Researcher: How can a small protein grip a surface that mixes basic side chains, acidic ones and greasy patches, each needing a different partner? That is the problem posed by ribosome hibernation promoting factor from Moraxellaceae.

The target sequence is: MQIKISGHHVSVSPEMESSVHDKLAKVERHFDHINSMQVIFSKENHHSDSSYDGRKGLANHKAEVILRVPGSELFAQATADNVQTTLDLLVDKLDRQIVRHKERLKNHSNQTHHQQFALE

The starting binder, 83 residues long, is: SNPVVINPEEMPADDLADSMTHLLRKLARRFPREVRRMRRLVERFERAMERASPRERRRHLRRFRRQAIRFHQRILRLKRAAQ

The predicted pose of the binder on its target:
Amino acid sequence: MQIKISGHHVSVSPEMESSVHDKLAKVERHFDHINSMQVIFSKENHHSDSSYDGRKGLANHKAEVILRVPGSELFAQATADNVQTTLDLLVDKLDRQIVRHKERLKNHSNQTHHQQFALE
Amino acid sequence: SNPVVINPEEMPADDLADSMTHLLRKLARRFPREVRRMRRLVERFERAMERASPRERRRHLRRFRRQAIRFHQRILRLKRAAQ
Repeated sequence: MQIKISGHHVSVSPEMESSVHDKLAKVERHFDHINSMQVIFSKENHHSDSSYDGRKGLANHKAEVILRVPGSELFAQATADNVQTTLDLLVDKLDRQIVRHKERLKNHSNQTHHQQFALE
Repeated sequence: SNPVVINPEEMPADDLADSMTHLLRKLARRFPREVRRMRRLVERFERAMERASPRERRRHLRRFRRQAIRFHQRILRLKRAAQ
């Protein structure tokens, strides 16, 4: 699996890259075929929560992931007050979406009324 | 590029809003009017959910799901009309 890591107006440190590989590469263990993963770091600017002085961090770290599988792409994002927590939340969301996607592919014959769409 | 898969009836509220926002970034150049309208609906939904009771959350989510489905159908019609 190829992982591309970038920052949107944020520098990506070696520690951030290492954390992505440590936490997000595990997703491959739960899904047999992943074409690629793109992780984008950015900063969230929150003005309304600045009154929380004396607290430690703000939820100002954002990470987005685009997971490309055969014929489709899945998207998740998370924010937190540090990189490690942000990536942990992102993994949880990815795992949830992968499981649902696999279930939908497996249950093709159960043609339900539920709307699903895929757009490019 | 690959199509973005969205399941508006099954996704949790934040997953749906996030996936819609991602989709709207990809469609913005081709369908600027429709994207602008749908972005306002996403923003309205997110704001409404911030202070919503559990009963209100269900109501807001049902409305947002219908809006996402209508958006999808509108885009499909525009794509067919352009052929």

Modeller: All structures and effects here come from computation, with none measured in an experiment. The binder's short strand pairs with the target's backbone at F117 and L119. Its helix 1 lies across the target's sheet and a basic helix, and its helix 3 meets the target's tail. Each round mutates the template, the best binder so far.

Researcher: Would you expect N7W+R30N to help the binder engage the target?

Modeller: No, it should hinder engagement severely, and no reliable pose emerges. Binder loop residue N7 hydrogen-bonds to target R104, while R30 in helix 1 only grazes target E120. Tryptophan may be too bulky, but the two effects cannot be separated.

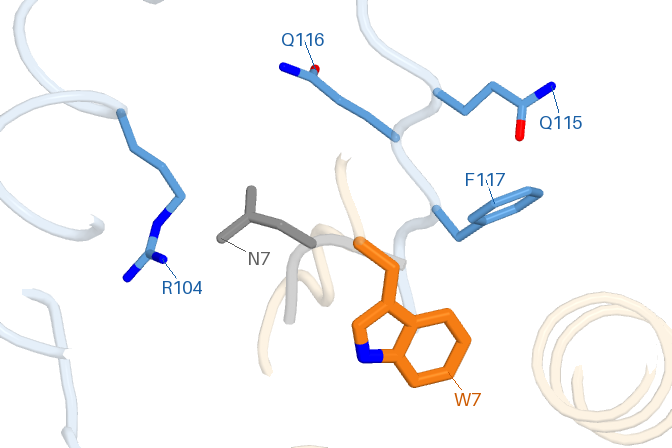
N7W near target R104, Q116 and F117, with the old side chain gray, the new one orange and target residues blue. Here and below, any dashes link polar atoms that lie close in one sampled model; the text goes by what most predictions agree on, which may be fewer bonds.

Researcher: Predict the direction in which S19I shifts affinity.

Modeller: Downward; affinity likely drops sharply, with no dependable pose. S19 in helix 1 only brushes target F75, so its contacts do not explain this.

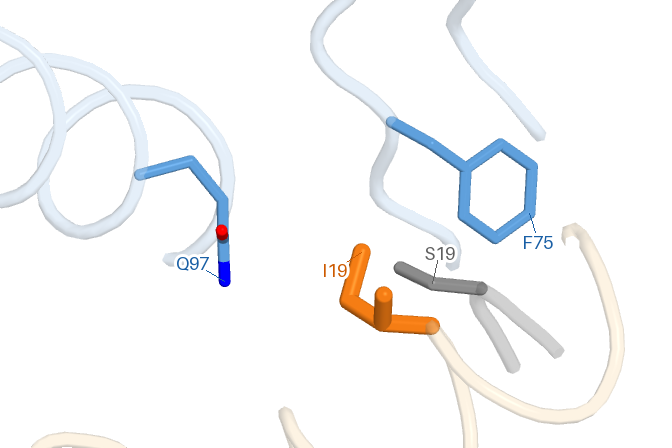
S19I beside target F75 and Q97.

Researcher: Should P3A+H22L be considered a gain-of-binding variant?

Modeller: No, the predicted loss is large and the placement uncertain. Binder P3 rests against target residues 118 to 120, and H22 in helix 1 touches target I66 and F75 while hydrogen-bonding to E73. Alanine is less rigid than proline and leucine cannot make that bond, so either could matter.

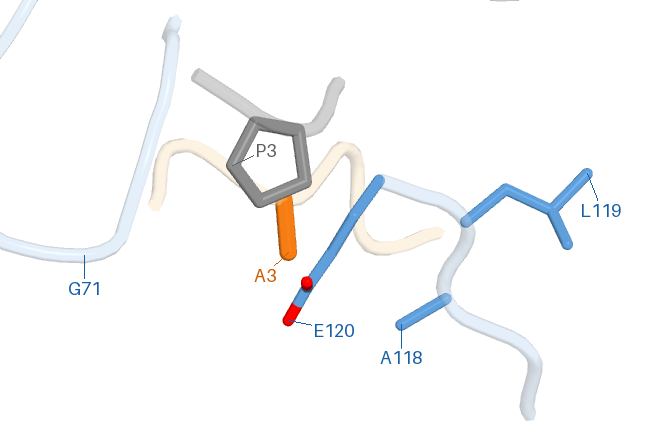
P3A near target A118, L119 and E120.

Researcher: Which way does affinity move with E10Y?

Modeller: Downward, in the model. Binder loop residue E10 forms a salt bridge with target R104. Tyrosine leans on target R100 instead, and binder N7 stops packing against R104, apparently a poor exchange.

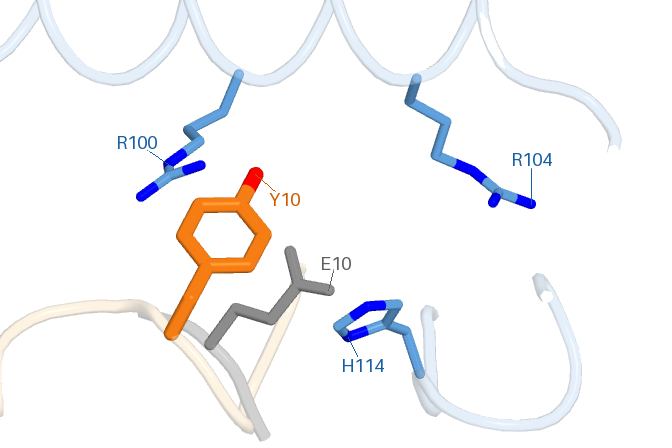
E10Y among target R100, R104 and H114.

Researcher: Is V5Q+D14N tolerated without loss of affinity?

Modeller: No, much affinity is predicted to be lost, along with any trustworthy pose. V5 in the binder's strand touches target Q116, and D14 in helix 1 pairs with target K93. The variant makes the first polar and neutralizes the second, and either may hurt.

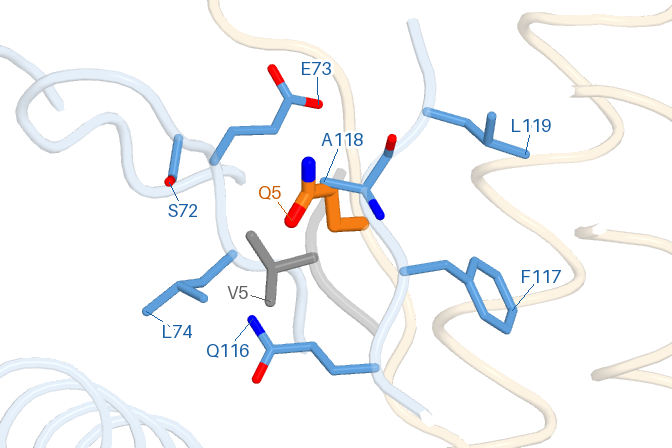
V5Q, laid onto the earlier design's pose, near target E73, Q116 and A118.

Researcher: Would R25S+K79Y help engagement?

Modeller: No, it should hinder it greatly; the binder finds no convincing position. R25 in helix 1 forms a salt bridge with target E64, and K79 in helix 3 hydrogen-bonds to the backbone of target E120. Both positive charges go at once, so neither can be singled out.

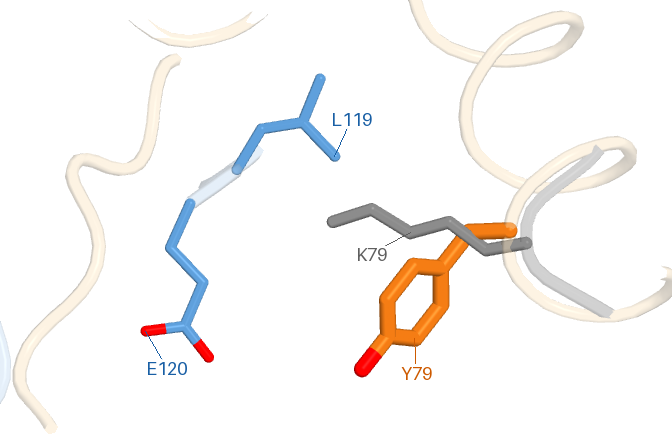
K79Y, laid onto the earlier design's pose, near target L119 and E120.

Researcher: In which direction would H72L shift affinity?

Modeller: Upward; affinity likely rises, and this becomes the template. Like the histidine, the leucine in helix 3 lies against target F117 and L119, but a nonpolar side chain probably suits them better. Binder Q73 now reaches F117, and binder L76 reaches both. That seems to outweigh losing the hydrogen bonds from binder V5 to target E73 and binder N7 to target R104, plus binder I6's packing on F117.

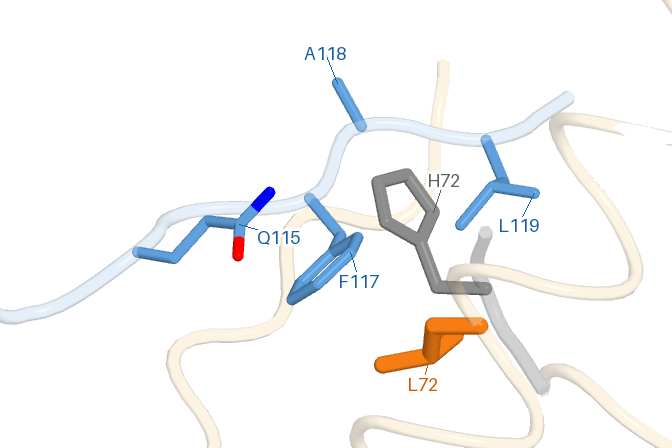
H72L against target F117 and L119.

Researcher: Does N7L count as a gain-of-binding variant?

Modeller: No, it is predicted to lose binding heavily, with no settled pose. Binder N7 still nestles against target R104 and Q116. As tryptophan also features in a large loss here, this loop position may need a small polar residue.

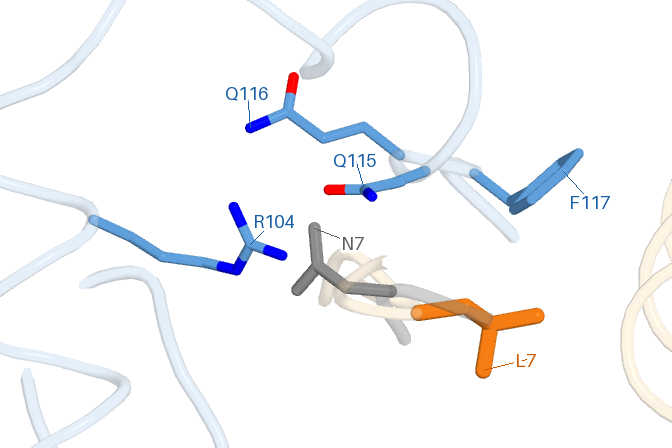
N7L beside target R104 and Q116.

Researcher: Where does affinity go with E10D+R25I?

Modeller: Downward, by prediction. Binder E10 now rests on target H114, and aspartate keeps that contact while adding hydrogen bonds to H114 and R100. Isoleucine gives up the bridge to target E64, which plausibly costs more, even though it also removes a positive charge near target K62.

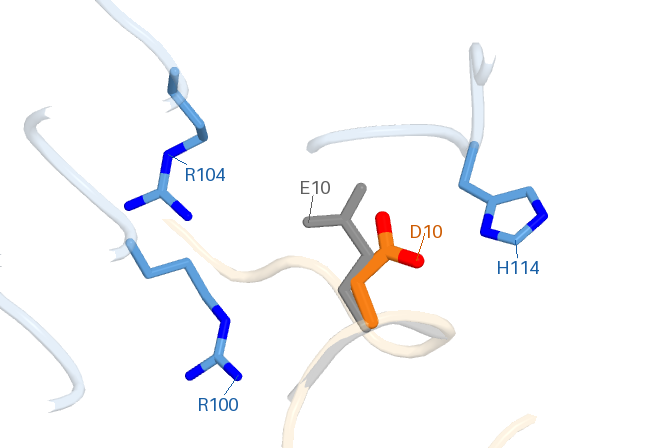
E10D among target R100, R104 and H114.

Researcher: Is V4I tolerated?

Modeller: No, predicted affinity falls. Either residue in the binder's strand makes the same backbone hydrogen bond to target L119, so the contacts leave the drop unexplained.

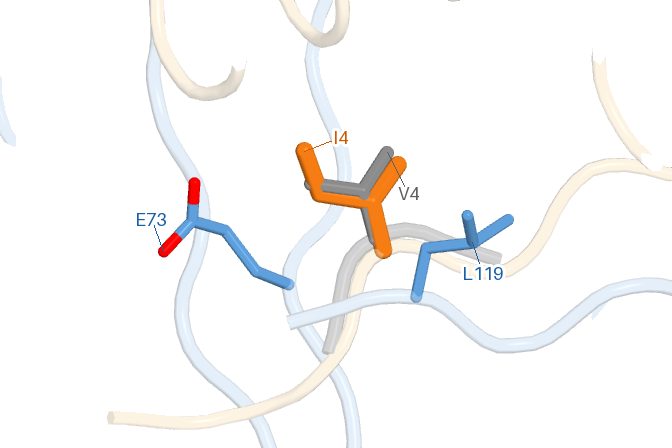
V4I near target E73 and L119.

Researcher: Would you expect I6W to help?

Modeller: No, it should badly hinder engagement, leaving no credible pose. Binder I6 pairs its backbone with target F117, and a large indole may not fit beside the paired strands.

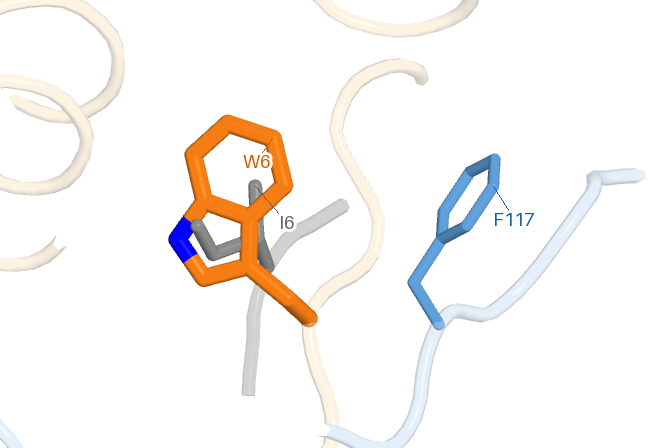
I6W next to target F117.

Researcher: Predict how E10Q+R25I shifts affinity.

Modeller: Downward; it likely drops steeply. Glutamine stays on target H114, isoleucine again gives up target E64, and a few other binder contacts are exchanged. With R25I common to both, this fares worse than the aspartate version, suggesting that binder position 10 prefers an acid near the target's arginines.

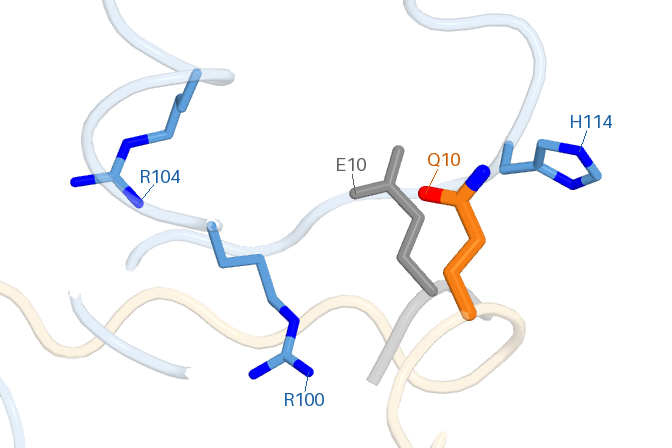
E10Q among target R100, R104 and H114.

Researcher: Should D14E+D18L be considered a gain of binding?

Modeller: No, a major loss is predicted, and the pose is unresolved. In helix 1, D14 pairs with target K93 and R96, while D18 pairs with K93, hydrogen-bonds to Q77 and touches F75. Glutamate keeps its charge, whereas leucine can make neither polar link, so D18L is the likelier cause.

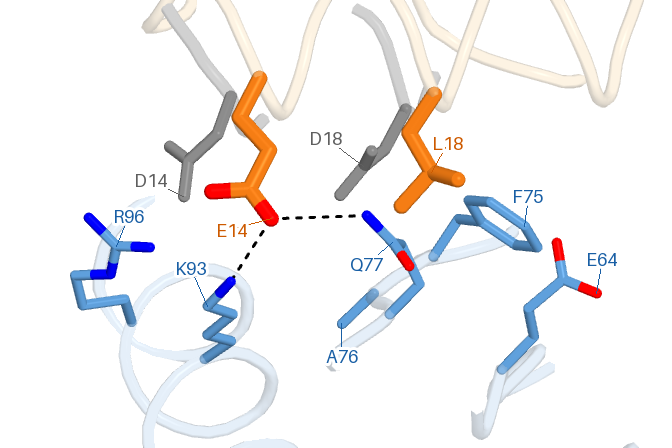
D18L and D14E near target F75, Q77, K93 and R96.

Researcher: Which way does affinity move with E9Q+D18N?

Modeller: Downward, as modelled. In the binder's loop, glutamine loses E9's contact with target H114. Asparagine holds on to target Q77 but loses K93 and F75. The charge at 18 may matter, though two acids disappear together.

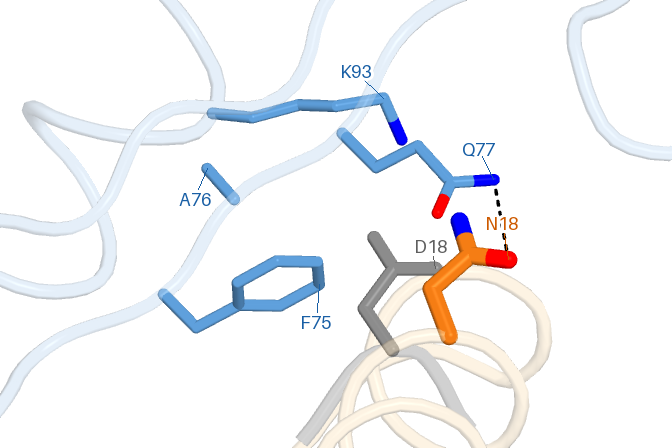
D18N near target F75, Q77 and K93.

Researcher: Can the binder take V4T+D18K without losing affinity?

Modeller: No, the expected loss is severe, with no reliable placement. Threonine adds polarity to the binder strand where it pairs with target L119, and lysine puts a positive charge where D18 meets target K93. Repulsion is plausible but not isolated.

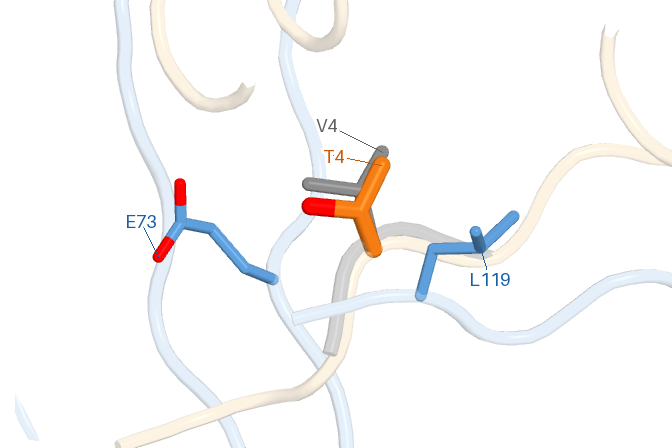
V4T, laid onto the earlier design's pose, near target E73 and L119.

Researcher: Would P8N+D18N help the binder engage?

Modeller: No, it should hinder engagement strongly, and no clear pose remains. Binder loop residue P8 sits against target F117, and D18N again removes the charge facing target K93. This fares worse than E9Q+D18N, hinting that the proline's packing or stiffness matters.

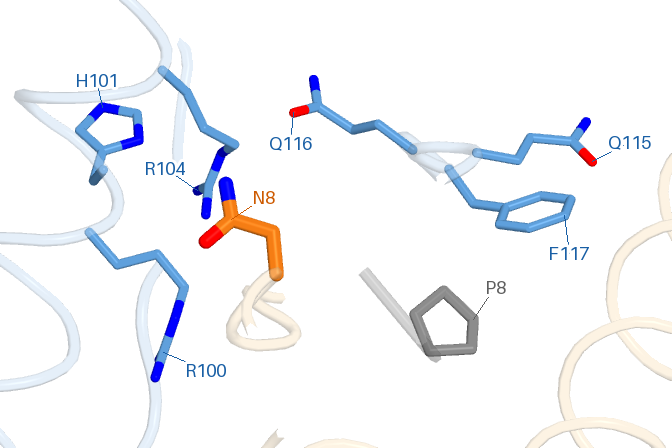
P8N, laid onto the earlier design's pose, near target R104 and F117.

Researcher: In which direction does D14E+S19I shift affinity?

Modeller: Upward; affinity likely rises, and both mutations join the template. The longer binder E14 keeps the bridges to target K93 and R96 and also packs along K93, while I19 merely skims target F75. Binder V4, V5 and D15 gain contacts with target E73, R104 and Q97 respectively, though binder P3 leaves target L119. Each mutation appears earlier in a losing variant, so context evidently matters, and neither earns sole credit.

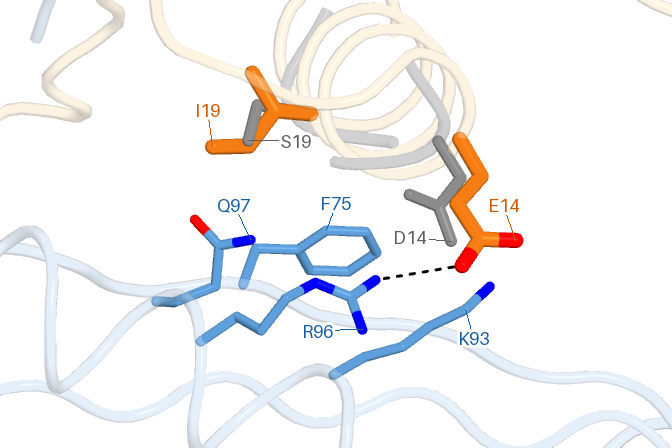
D14E and S19I near target F75, K93, R96 and Q97.

Researcher: Is S1P+E14Y a gain-of-binding variant?

Modeller: No, it is predicted to lose binding. Binder residue 1 hardly meets the target as serine or proline. Tyrosine forfeits the bridges to target K93 and R96 and finds no lasting partner, which is the likelier cause.

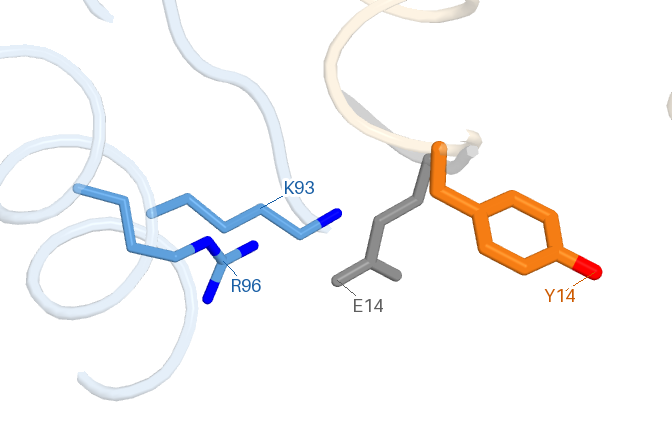
E14Y near target K93 and R96.

Researcher: Where does affinity move with V5I+E9G?

Modeller: Upward, by prediction, so both are kept. Isoleucine in the binder's strand retains valine's contacts with target R104 and Q116 and extends to A118. Glycine replaces a loop glutamate that has no steady partner in this template. Binder S1 and N2 gain hydrogen bonds to target E120 and N35, while N2 loses one to target S72 and binder E14 loses its bridge to target R96. Fuller packing or a freer loop could be responsible.

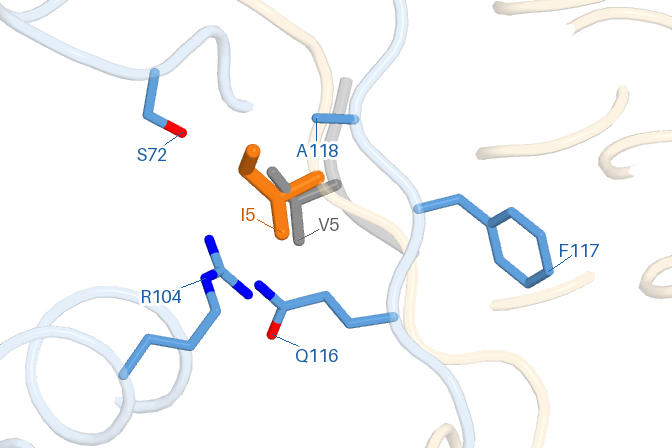
V5I among target R104, Q116 and A118.

Researcher: Which design comes out best overall?

Modeller: The one carrying V5I+E9G+D14E+S19I+H72L, which is predicted to bind far better than the start, with a confidently modelled interface.

Its sequence is: SNPVIINPGEMPAEDLADIMTHLLRKLARRFPREVRRMRRLVERFERAMERASPRERRRHLRRFRRQAIRFLQRILRLKRAAQ

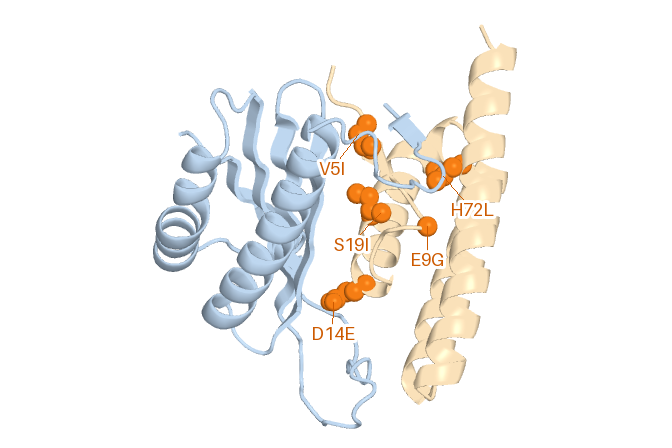
The final complex, with the target pale blue, the binder pale orange and the side chains that differ from the start as orange spheres.

Researcher: What does this target want from a binder?

Modeller: The predictions favor a short strand whose positions 4 and 6 pair with target L119 and F117, with valine at 4 and isoleucine at 5 and 6. They favor nonpolar cover for those same target residues, from binder P8, L23, L72 and L76.

Along helix 1, they favor acids at 14, 15 and 18 facing target K93, R96 and R100, then H22 and K26 facing target E73, and R25 facing target E64. Much of that evidence comes from paired mutations or from contacts alone. In the binder's loop, they favor asparagine at 7 and an acid at 10. They disfavor extra bulk at 4 and 6, large hydrophobic residues at 7, and giving up the charges at 14, 18 and 25.